# Variants of an antibody Fv against a Sphingomonas LprI-like protein

The target is the lysozyme inhibitor LprI-like N-terminal domain-containing protein from Sphingomonas.

Target sequence: MLMAALAAATPTTRPSPTPGPQTQRALAEYKVADTAMVSQWRITNAFMKGKDAQDHRRSHFAFADALLTSQRAWIAYRDAACRVEGGVHAGDVRQALIVAQCKTALTNARRLQLKGLMASE

Starting Fv, numbered sequentially along each chain: VH: EVQLVQSGAEVKKPGSSVKVSCKASGGIFSDLAISWVRQAPGQGLEWMGGIDLLYDAINYAQKFQGRVTITADESTSTAYMELSSLRSEDTAVYYCARHLLGGYNDPPSWGQGTLVTVSS VL: NFMLTQPHSVSESPGKTVTISCTRSSGSIGSSYVYWYQQRPGSAPTTVIYRNSDRPSGVPDRFSGSIDSSSNSASLTISGLKTEDEADYYCQSSENIKGLAVFGGGTKLTVL

In silico complex, binder last:
Amino acid sequence: MLMAALAAATPTTRPSPTPGPQTQRALAEYKVADTAMVSQWRITNAFMKGKDAQDHRRSHFAFADALLTSQRAWIAYRDAACRVEGGVHAGDVRQALIVAQCKTALTNARRLQLKGLMASE
Amino acid sequence: EVQLVQSGAEVKKPGSSVKVSCKASGGIFSDLAISWVRQAPGQGLEWMGGIDLLYDAINYAQKFQGRVTITADESTSTAYMELSSLRSEDTAVYYCARHLLGGYNDPPSWGQGTLVTVSS
Amino acid sequence: NFMLTQPHSVSESPGKTVTISCTRSSGSIGSSYVYWYQQRPGSAPTTVIYRNSDRPSGVPDRFSGSIDSSSNSASLTISGLKTEDEADYYCQSSENIKGLAVFGGGTKLTVL
């Protein structure tokens, strides 16, 4: 039995392969948060491309490229961080619930960060 | 479920170009990330590049930089891969696949493959 | 840029267990997800493991994936081997920040 399979076999009296209603709701809430964050990312990305088009400095900065790099790093962070939170509850029927809730919280925070990048000084 | 259907087999001469299509159905096209992967006869899978429609990005493997162009047409839900300056070594089956990179919840899925034969 | 190294071939008898390794040359195996694909002759690849250890719907639970940080490798384990498992198997990972995917060289599984 591999380590991942051993974690999946950690005792509940009746393992369930199908998420319960609370977990299904949390996954749906994550999908909503993800959709909202992606919508904001597209707006922020267009804003950054506009900044690139208006940037006439000799040391041209690639705002949209920097934004993409940050998004890819954030996605990796979200997945790793929420795996840690879920791992604290390995073998608990609530593990998937905890992961979904963690992703929702981080995703909502990221959406606000992305919106904040459009604030002019 | 997203399905990926590719264009038919092609026979090409050295020095020409080929453009393979990959039509997606059963999902939201603008949410997809599509990679192109080739397999020469008797050889392994080789990633060529990909287009991420969700985050508006295109990346190419260094080996193919300058010869490969990946595009997408939202109106037809179709991704394209064009390989130029063809050589006999480019004879391969070309696959499209979705979500080979992290950050997606769905398992990757694959098109059926397109055989491209380069011969004189 | 990193490479993923797999054994060229493995073989085992029906009913037994086989493990196919996938070793990462630089950087941590744990820095990105590992995926496993099965390819039967003449067919497109299909996903048998994604995100290190998850099985897509329809993949039997005798397929499992794991990560070993100490050897910097991933493993695909197939228990209760069936003749239908005879195929080529590829691991795949990525440099996510750069948006690049990397495949292993593939392993031919023979079920004797």
């Amino acid at each position: 039995m591999l380590m991942a399979a051993l974690a999946a076999a950690t005792p509940t009296t009746r393992p369930s392969p199908t998420p319960g209603p609370q977990t299904q709701r949390a996954l749906a809430e994550y999908k909503v948060a993800d959709t909202a964050m992606v919508s904001q990312w597209r707006i922020t990305n267009a804003f950054m491309k506009g900044k690139d088009a208006q940037d006439h400095r000799r040391s041209h900065f690639a705002f949209a490229d920097a934004l993409l790099t940050s998004q890819r790093a954030w996605i990796a962070y979200r997945d790793a961080a929420c795996r840690v939170e879920g791992g604290v509850h390995a073998g608990d029927v609530r593990q998937a619930l905890i992961v979904a809730q963690c992703k929702t919280a981080l995703t909502n925070a990221r959406r606000l960060q992305l919106k904040g990048l459009m604030a002019s000084e | 479920e997203v399905q990926l259907v590719q264009s038919g087999a092609e026979v090409k001469k050295p020095g020409s170009s080929v453009k393979v299509s990959c039509k997606a159905s059963g999902g939201i096209f603008s949410d997809l990330a599509i990679s192109w992967v080739r397999q020469a006869p008797g050889q392994g899978l080789e990633w060529m590049g990909g287009i991420d429609l969700l985050y508006d990005a295109i990346n190419y493997a260094q080996k193919f930089q300058g010869r490969v162009t990946i595009t997408a047409d939202e109106s037809t839900s179709t991704a394209y891969m064009e390989l130029s300056s063809l050589r006999s070594e480019d004879t391969a089956v070309y696959y499209c696949a979705r979500h080979l990179l992290g950050g997606y919840n769905d398992p990757p899925s694959w098109g059926q493959g397109t055989l491209v034969t380069v011969s004189s | 840029n990193f490479m993923l190294t797999q054994p060229h071939s493995v073989s085992e008898s029906p009913g037994k267990t086989v493990t196919i390794s996938c070793t990462r040359s630089s950087g941590s195996i744990g820095s990105s997800y590992v995926y496993w694909y099965q390819q039967r002759p003449g067919s497109a690849p299909t996903t048998v493991i994604y995100r290190n250890s998850d099985r897509p719907s329809g993949v039997p639970d005798r397929f499992s994936g794991s990560i070993d940080s100490s050897s910097n490798s991933a493993s695909l384990t197939i228990s209760g081997l069936k003749t239908e498992d005879e195929a080529d198997y590829y691991c795949q990972s990525s440099e996510n920040i750069k948006g690049l995917a990397v495949f292993g060289g593939g392993t031919k599984l023979t079920v004797l």

All structures and effects described here are model predictions, untested by experiment.

## The heavy-chain loops

The first variant carries heavy Gly103Phe + Pro107Glu, both in CDR-H3. In the starting design, Gly103 only grazes target Ile75, Arg78 and Asp79, and Pro107 has no stable contact. For predicted binding, the pair is beneficial, and this variant becomes the parent, on which further changes are made. Phe103 rests against target Arg72 and Ile75, while Glu107 stays unengaged. The ring probably covers helix surface that glycine leaves open, although the two changes are not tested separately.

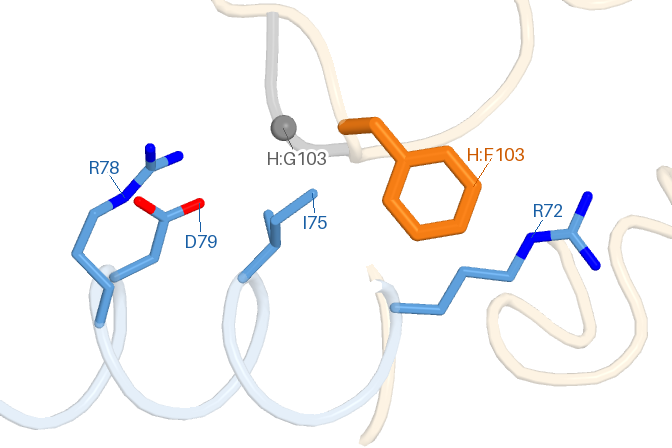
Heavy Gly103Phe beside target Arg72, Ile75, Arg78 and Asp79, with the old residue in gray, the new in orange and the target's residues in blue. These views use one predicted model apiece and draw its polar contacts as dashes; only those that persist from model to model count as bonds in the text.

Heavy Asp31Trp + Asp56Glu + Ala57Leu alters two aspartates that form salt bridges with target Arg42 and Lys49, respectively, and an alanine lying against target Leu68. Should the binder carry these changes, its affinity is expected to fall steeply, so the parent is kept. The model cannot place this variant reliably. Loss of the Arg42 charge pair or crowding near Leu68 could each contribute.

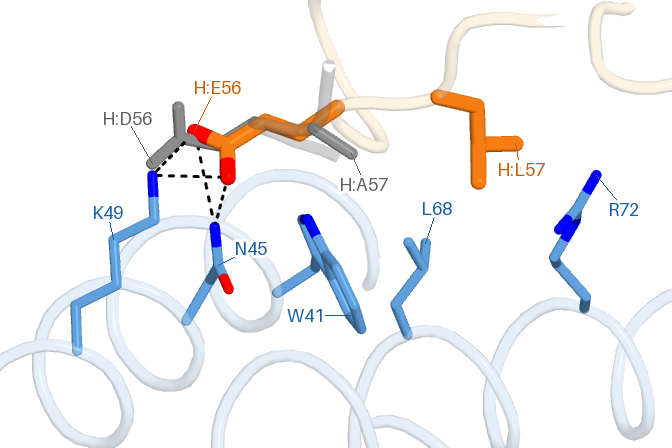
Heavy Asp56Glu + Ala57Leu with target Trp41, Asn45, Lys49, Leu68 and Arg72.

Heavy Tyr55Phe removes the hydroxyl from a CDR-H2 ring that sits against target Trp41, Gln71 and Ile75. The direction of predicted binding is downward, and tyrosine stays. Phenylalanine meets the same three residues, but the Fv shifts on the target. The hydroxyl may help position the ring on this partly polar patch, though no specific hydrogen bond is evident.

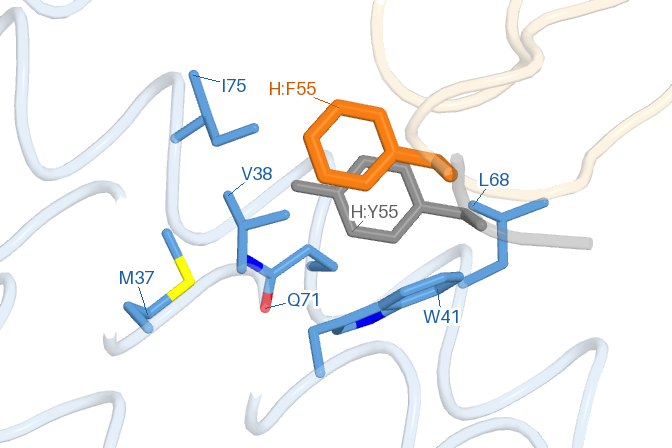
Heavy Tyr55Phe among target Val38, Trp41, Gln71 and Ile75.

## The light-chain loops near target Arg72 and Asp79

Light Lys98Glu reverses the charge of a CDR-L3 residue in marginal contact with target Arg72. What it produces in the model is essentially unaltered binding, and it is not adopted. Glutamate is just as peripheral as lysine, which suggests that neither charge comes close enough to the arginine to matter.

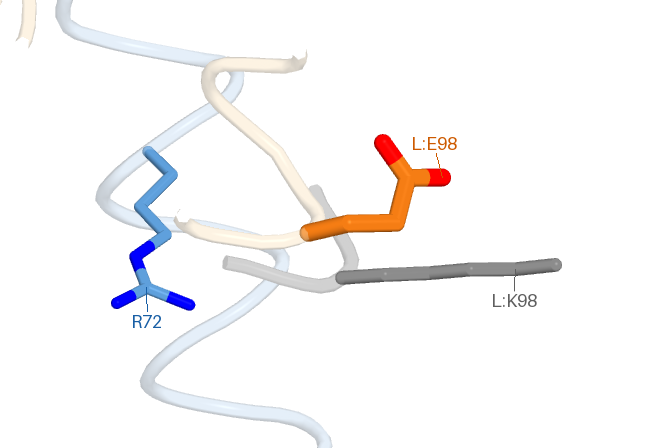
Light Lys98Glu and target Arg72.

Light Tyr33Arg replaces a CDR-L1 ring that brushes target Asp79 and Arg83. Against the target, this variant is predicted to perform worse than the parent and is set aside. Arg33 does form a salt bridge with Asp79. That gain may be outweighed by the cost of immobilizing a flexible side chain, or of bringing positive charge near Arg83.

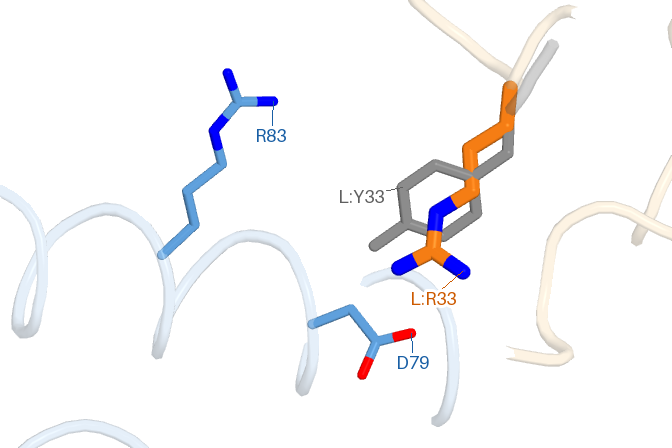
Light Tyr33Arg with target Asp79 and Arg83.

Light Gly99Asp adds an acidic side chain where CDR-L3 skims target Arg72. As far as computed binding goes, the change is strongly detrimental, and glycine is retained. Asp99 lies against Arg72 and forms a salt bridge with it, as heavy Asp52 now also does. However, heavy Asn59 loses its hydrogen bond to Arg72, and heavy Ala57 loses contact with target Leu68. The new charge pairs appear to come at the expense of a more favorable arrangement.

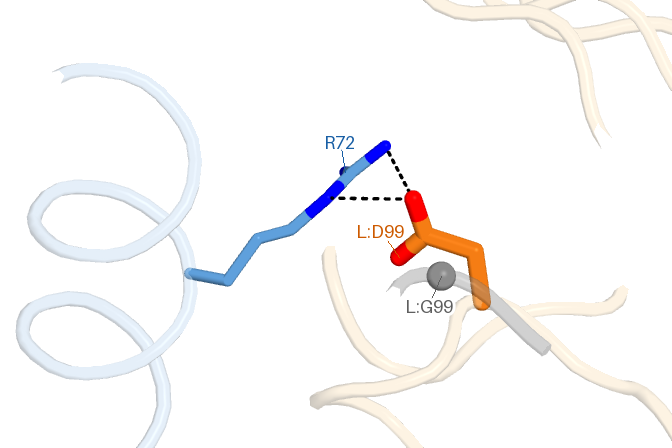
Light Gly99Asp and target Arg72.

## Contacts of both chains along the target helices

The next variant combines heavy Ser30Asp with light Ile97Pro + Leu100Ile. Ser30 makes a backbone hydrogen bond to target Arg42; Ile97 makes one to target Arg72 and touches target Ala73; Leu100 has no persistent contact. With these changes, predicted affinity falls, and the parent stands. Both backbone bonds survive, but Pro97 leans on Arg72 instead of Ala73, the Fv moves, and light Arg51 gains a salt bridge to target Asp79. Proline may reshape CDR-L3, though its effect is not isolated.

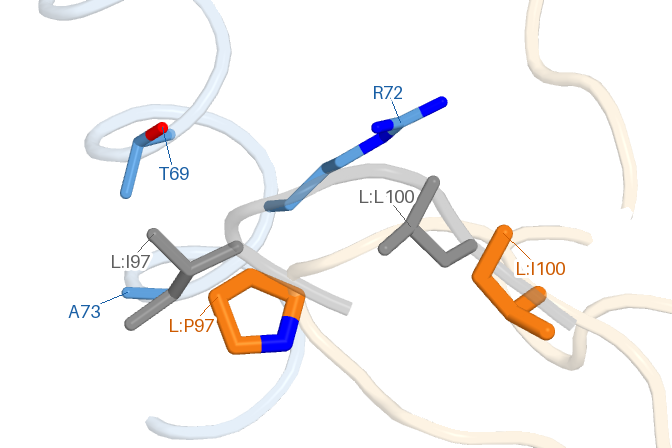
Light Ile97Pro + Leu100Ile with target Thr69, Arg72 and Ala73.

Heavy Ser30Asn + Ala57Tyr + Phe103Trp enlarges three residues: the serine bonded to target Arg42, the alanine on target Leu68, and the phenylalanine on target Arg72 and Ile75. Modelled binding heads sharply downward, and none of the changes is kept. No trustworthy complex emerges. One plausible reading is that the larger rings do not fit at position 57, position 103 or both.

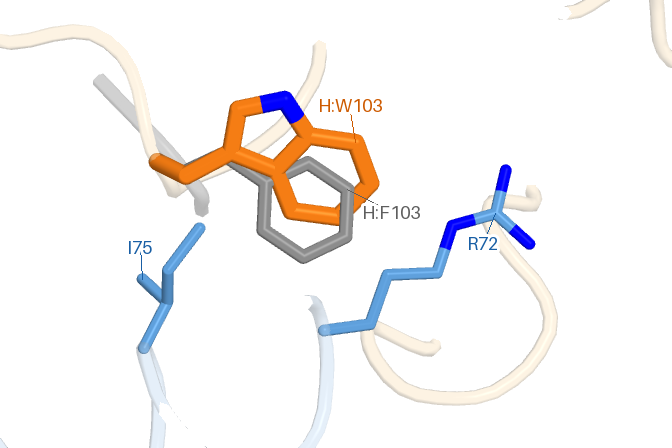
Heavy Phe103Trp with target Arg72 and Ile75.

Heavy His99Asp + light Lys98Leu changes a CDR-H3 histidine with no lasting target contact and the lysine at the edge of target Arg72. The predicted result is much weaker binding, so the parent remains. Asp99 still makes no stable contact and Leu98 remains marginal, leaving the loss unexplained by the contacts. Since light position 98 tolerates glutamate, an indirect effect of the aspartate on CDR-H3 is possible.

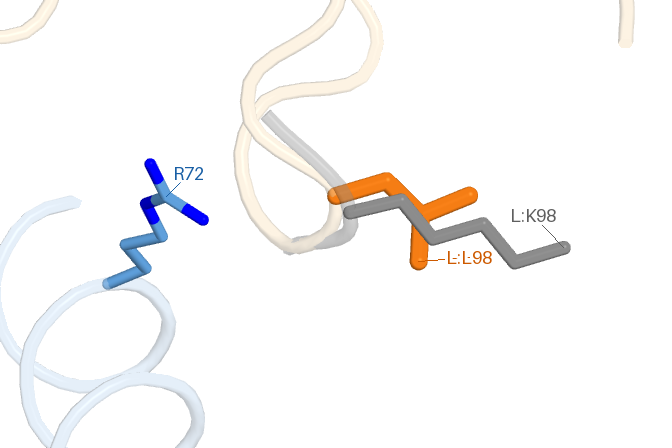
Light Lys98Leu and target Arg72.

Heavy Leu54Val + Asp56Ala comes together with light Asn96Asp. In the parent, Leu54 contacts target Val38, Asp56 pairs with target Lys49, and Asn96 just reaches target Arg72. In the model this variant fares worse than the parent and is dropped. Val54 still meets Val38, but Ala56 only grazes target Asn45, and Asp96 stays peripheral. The Fv shifts, and heavy Asp31 loses its salt bridge to target Arg42. Losing the charge pairs with Arg42 and Lys49 likely loosens the hold on that helix.

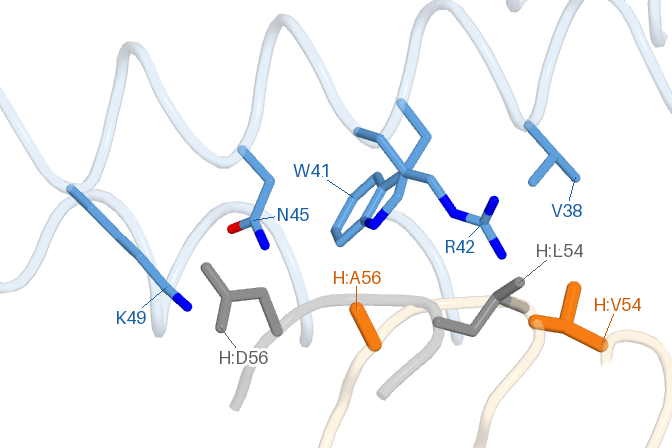
Heavy Leu54Val + Asp56Ala with target Val38, Trp41, Arg42, Asn45 and Lys49.

Heavy Phe103Leu exchanges the ring on target Arg72 and Ile75 for a branched aliphatic group. As far as predicted binding goes, the change is about neutral, and the parent keeps phenylalanine. Leucine covers the same two residues, suggesting that this site needs a hydrophobic side chain of moderate size, aromatic or otherwise.

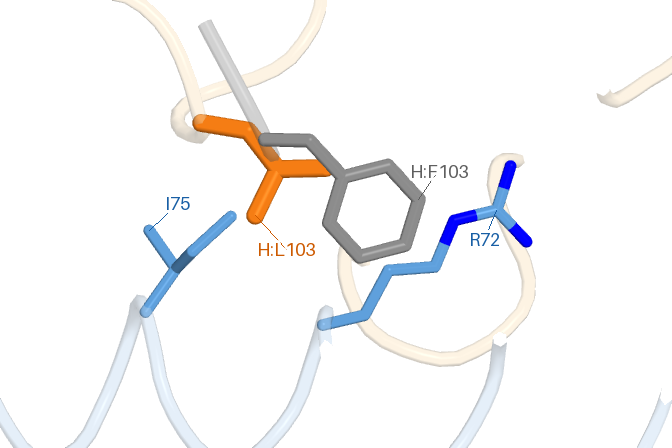
Heavy Phe103Leu with target Arg72 and Ile75.

Light Ile97Tyr + Lys98Glu + Gly99Lys rewrites a stretch of CDR-L3. Ile97 provides the backbone bond to target Arg72 and the contact with target Ala73, while the other two residues scarcely reach Arg72. Should the binder carry all three, its computed affinity drops greatly, and they are not carried forward. The binding orientation becomes uncertain. Because Lys98Glu alone is about neutral, added bulk at 97 or a lysine at 99 near Arg72 is the likelier cause.

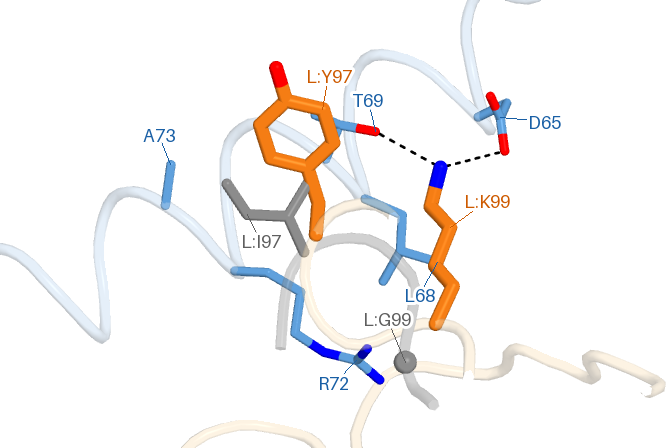
Light Ile97Tyr + Gly99Lys with target Asp65, Leu68, Thr69, Arg72 and Ala73.

Heavy Ala57Leu + light Ile97Tyr enlarges the alanine on target Leu68 and the isoleucine at target Arg72 and Ala73. The predicted direction is steeply downward, leaving the parent in place. Again the model finds no dependable placement. Every variant that enlarges either residue behaves this way, which suggests little spare room along this helix, although neither change is examined alone.

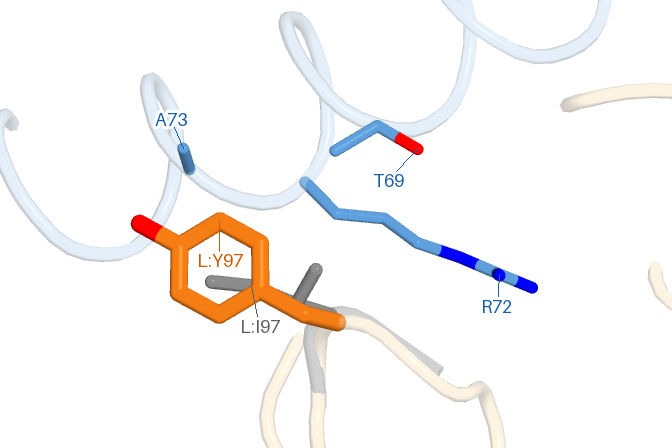
Light Ile97Tyr, superimposed on the parent's pose, with target Thr69, Arg72 and Ala73.

## CDR-H3 near target Lys103

Heavy Asn105Asp places a negative charge on a residue in faint contact with target Tyr30 and Lys103. What it produces is tighter predicted binding, and this variant becomes the parent. Asp105 forms a salt bridge with Lys103, and light Tyr33 gains a hydrogen bond to target Asp79. Aspartate is nearly the same shape as asparagine, so it probably complements the lysine without requiring extra space.

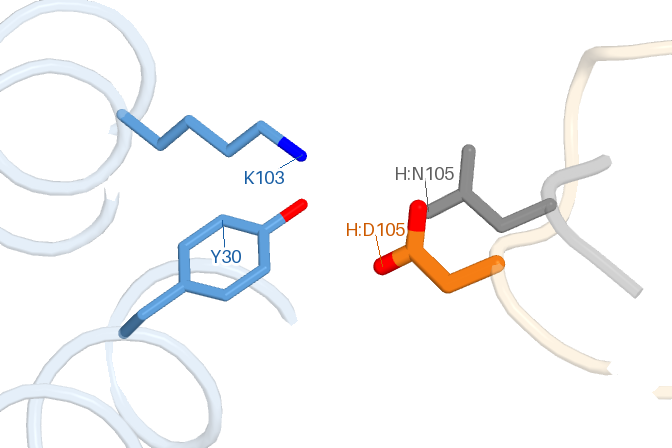
Heavy Asn105Asp with target Tyr30 and Lys103.

## The surfaces around target Arg42 and Asp79

Heavy Leu53Glu introduces an acid at a CDR-H2 position that brushes target Arg42. The variant is computed to perform worse than the parent, so leucine stays. Glu53 remains marginal to Arg42, and the Fv shifts. Hydrogen bonds are lost between heavy Asp56 and target Asn45, light Tyr33 and target Asp79, and light Ile97 and target Arg72. Leucine may therefore support the loop's shape more than it contacts the target.

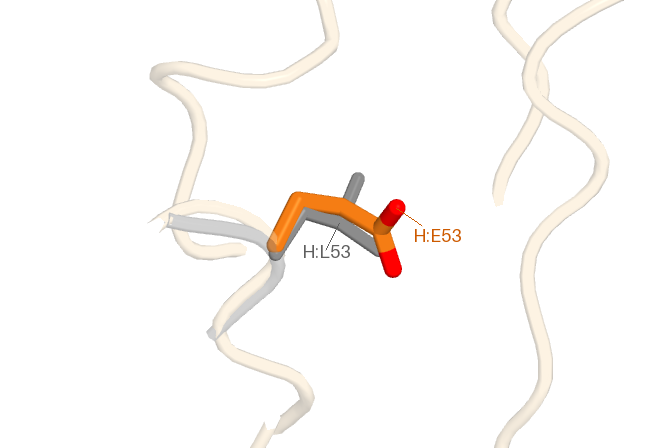
Heavy Leu53Glu, with the parent superimposed on the variant's pose and no target residue near enough to show.

Heavy Leu53Gly + Leu54Tyr + Tyr55Lys changes that same leucine, its neighbor on target Val38, and the tyrosine against target Trp41, Gln71 and Ile75. For modelled binding, the combination is severely detrimental and is discarded. No reliable geometry is obtained. A more flexible backbone, extra bulk at 54 and a charge at 55 could all disturb this largely hydrophobic contact.

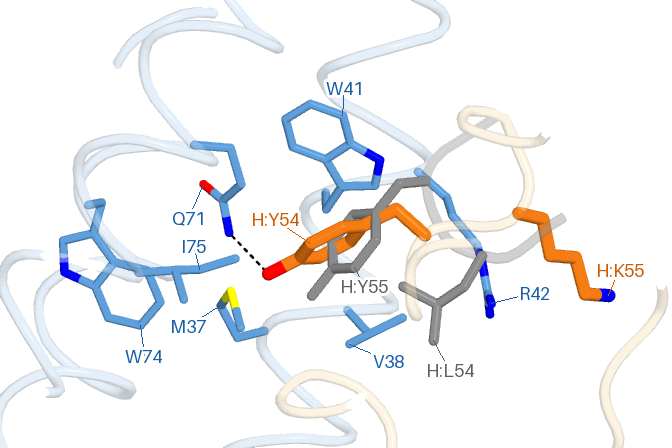
Heavy Leu54Tyr + Tyr55Lys with target Val38, Trp41, Arg42, Gln71 and Ile75.

Heavy Asp31Asn is combined with light Tyr33Phe + Asn96Arg. In the parent, Asp31 forms a salt bridge with target Arg42, Tyr33 hydrogen-bonds to target Asp79, and Asn96 skirts target Arg72. With these changes, affinity is expected to rise, and all three are kept. Asn31 holds Arg42 through a hydrogen bond, Phe33 rests against Asp79, and Arg96 lies across target Ala76 to form a salt bridge with Asp79. The arginine's contacts may more than repay the polar interactions given up, but no variant separates the three contributions.

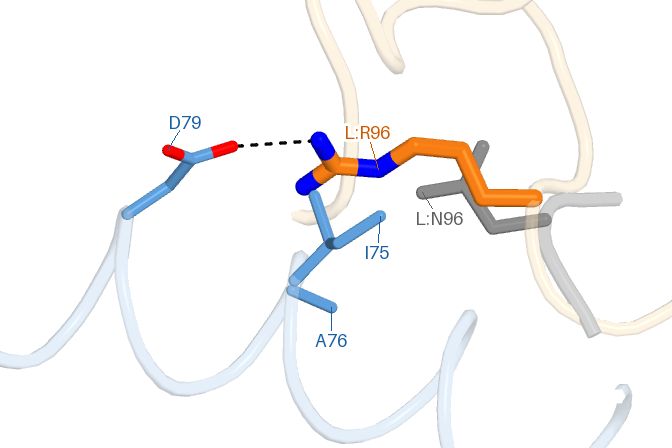
Light Asn96Arg with target Ile75, Ala76 and Asp79.

## The interface as a whole

This last variant is the best design, with far better predicted binding than the starting Fv. It carries heavy Asp31Asn + Gly103Phe + Asn105Asp + Pro107Glu and light Tyr33Phe + Asn96Arg.

Final Fv: VH: EVQLVQSGAEVKKPGSSVKVSCKASGGIFSNLAISWVRQAPGQGLEWMGGIDLLYDAINYAQKFQGRVTITADESTSTAYMELSSLRSEDTAVYYCARHLLGFYDDEPSWGQGTLVTVSS VL: NFMLTQPHSVSESPGKTVTISCTRSSGSIGSSFVYWYQQRPGSAPTTVIYRNSDRPSGVPDRFSGSIDSSSNSASLTISGLKTEDEADYYCQSSERIKGLAVFGGGTKLTVL

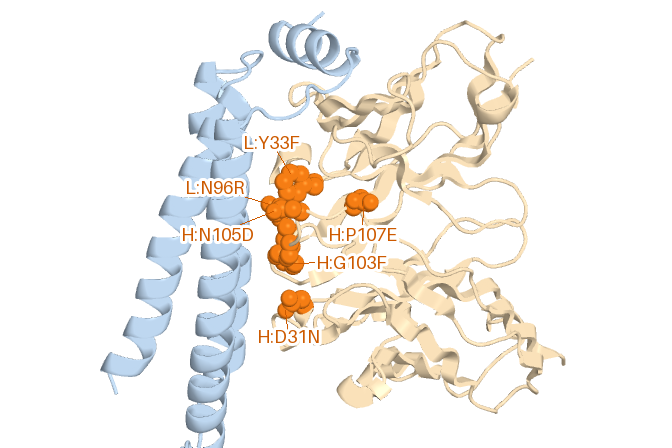
The final complex, with the target in pale blue, the Fv in pale orange and side chains that differ from the start as orange spheres.

The predictions favor a hydrophobic center laid across the target's helices. Heavy Leu54 meets target Val38, heavy Tyr55 (hydroxyl included) meets target Trp41, Gln71 and Ile75, and the small heavy Ala57 meets target Leu68. Phenylalanine or leucine at heavy 103 covers target Arg72 and Ile75. Arg72 is also held by a hydrogen bond from heavy Asn59 and a backbone bond with light Ile97, with glycine preferred nearby at light 99.

Around this center, the model favors polar partners: heavy Ser30 and Asn31 for target Arg42, heavy Asp56 for target Asn45 and Lys49, and light Arg96, alongside a ring at light 33, for target Asp79. Aspartate is preferred at heavy 105, although its salt bridge to target Lys103 is not evident in the final complex, where light Arg51 still places a like charge near that lysine.

The predictions argue against added bulk at heavy 57 and light 97 and against an acid at heavy 99, on the evidence of combined changes only. They also disfavor glutamate at heavy 53, arginine at light 33 and aspartate at light 99. The last two each form a salt bridge yet lower predicted binding, so a new charge pair appears worthwhile only where it suits the surrounding packing and hydrogen bonds.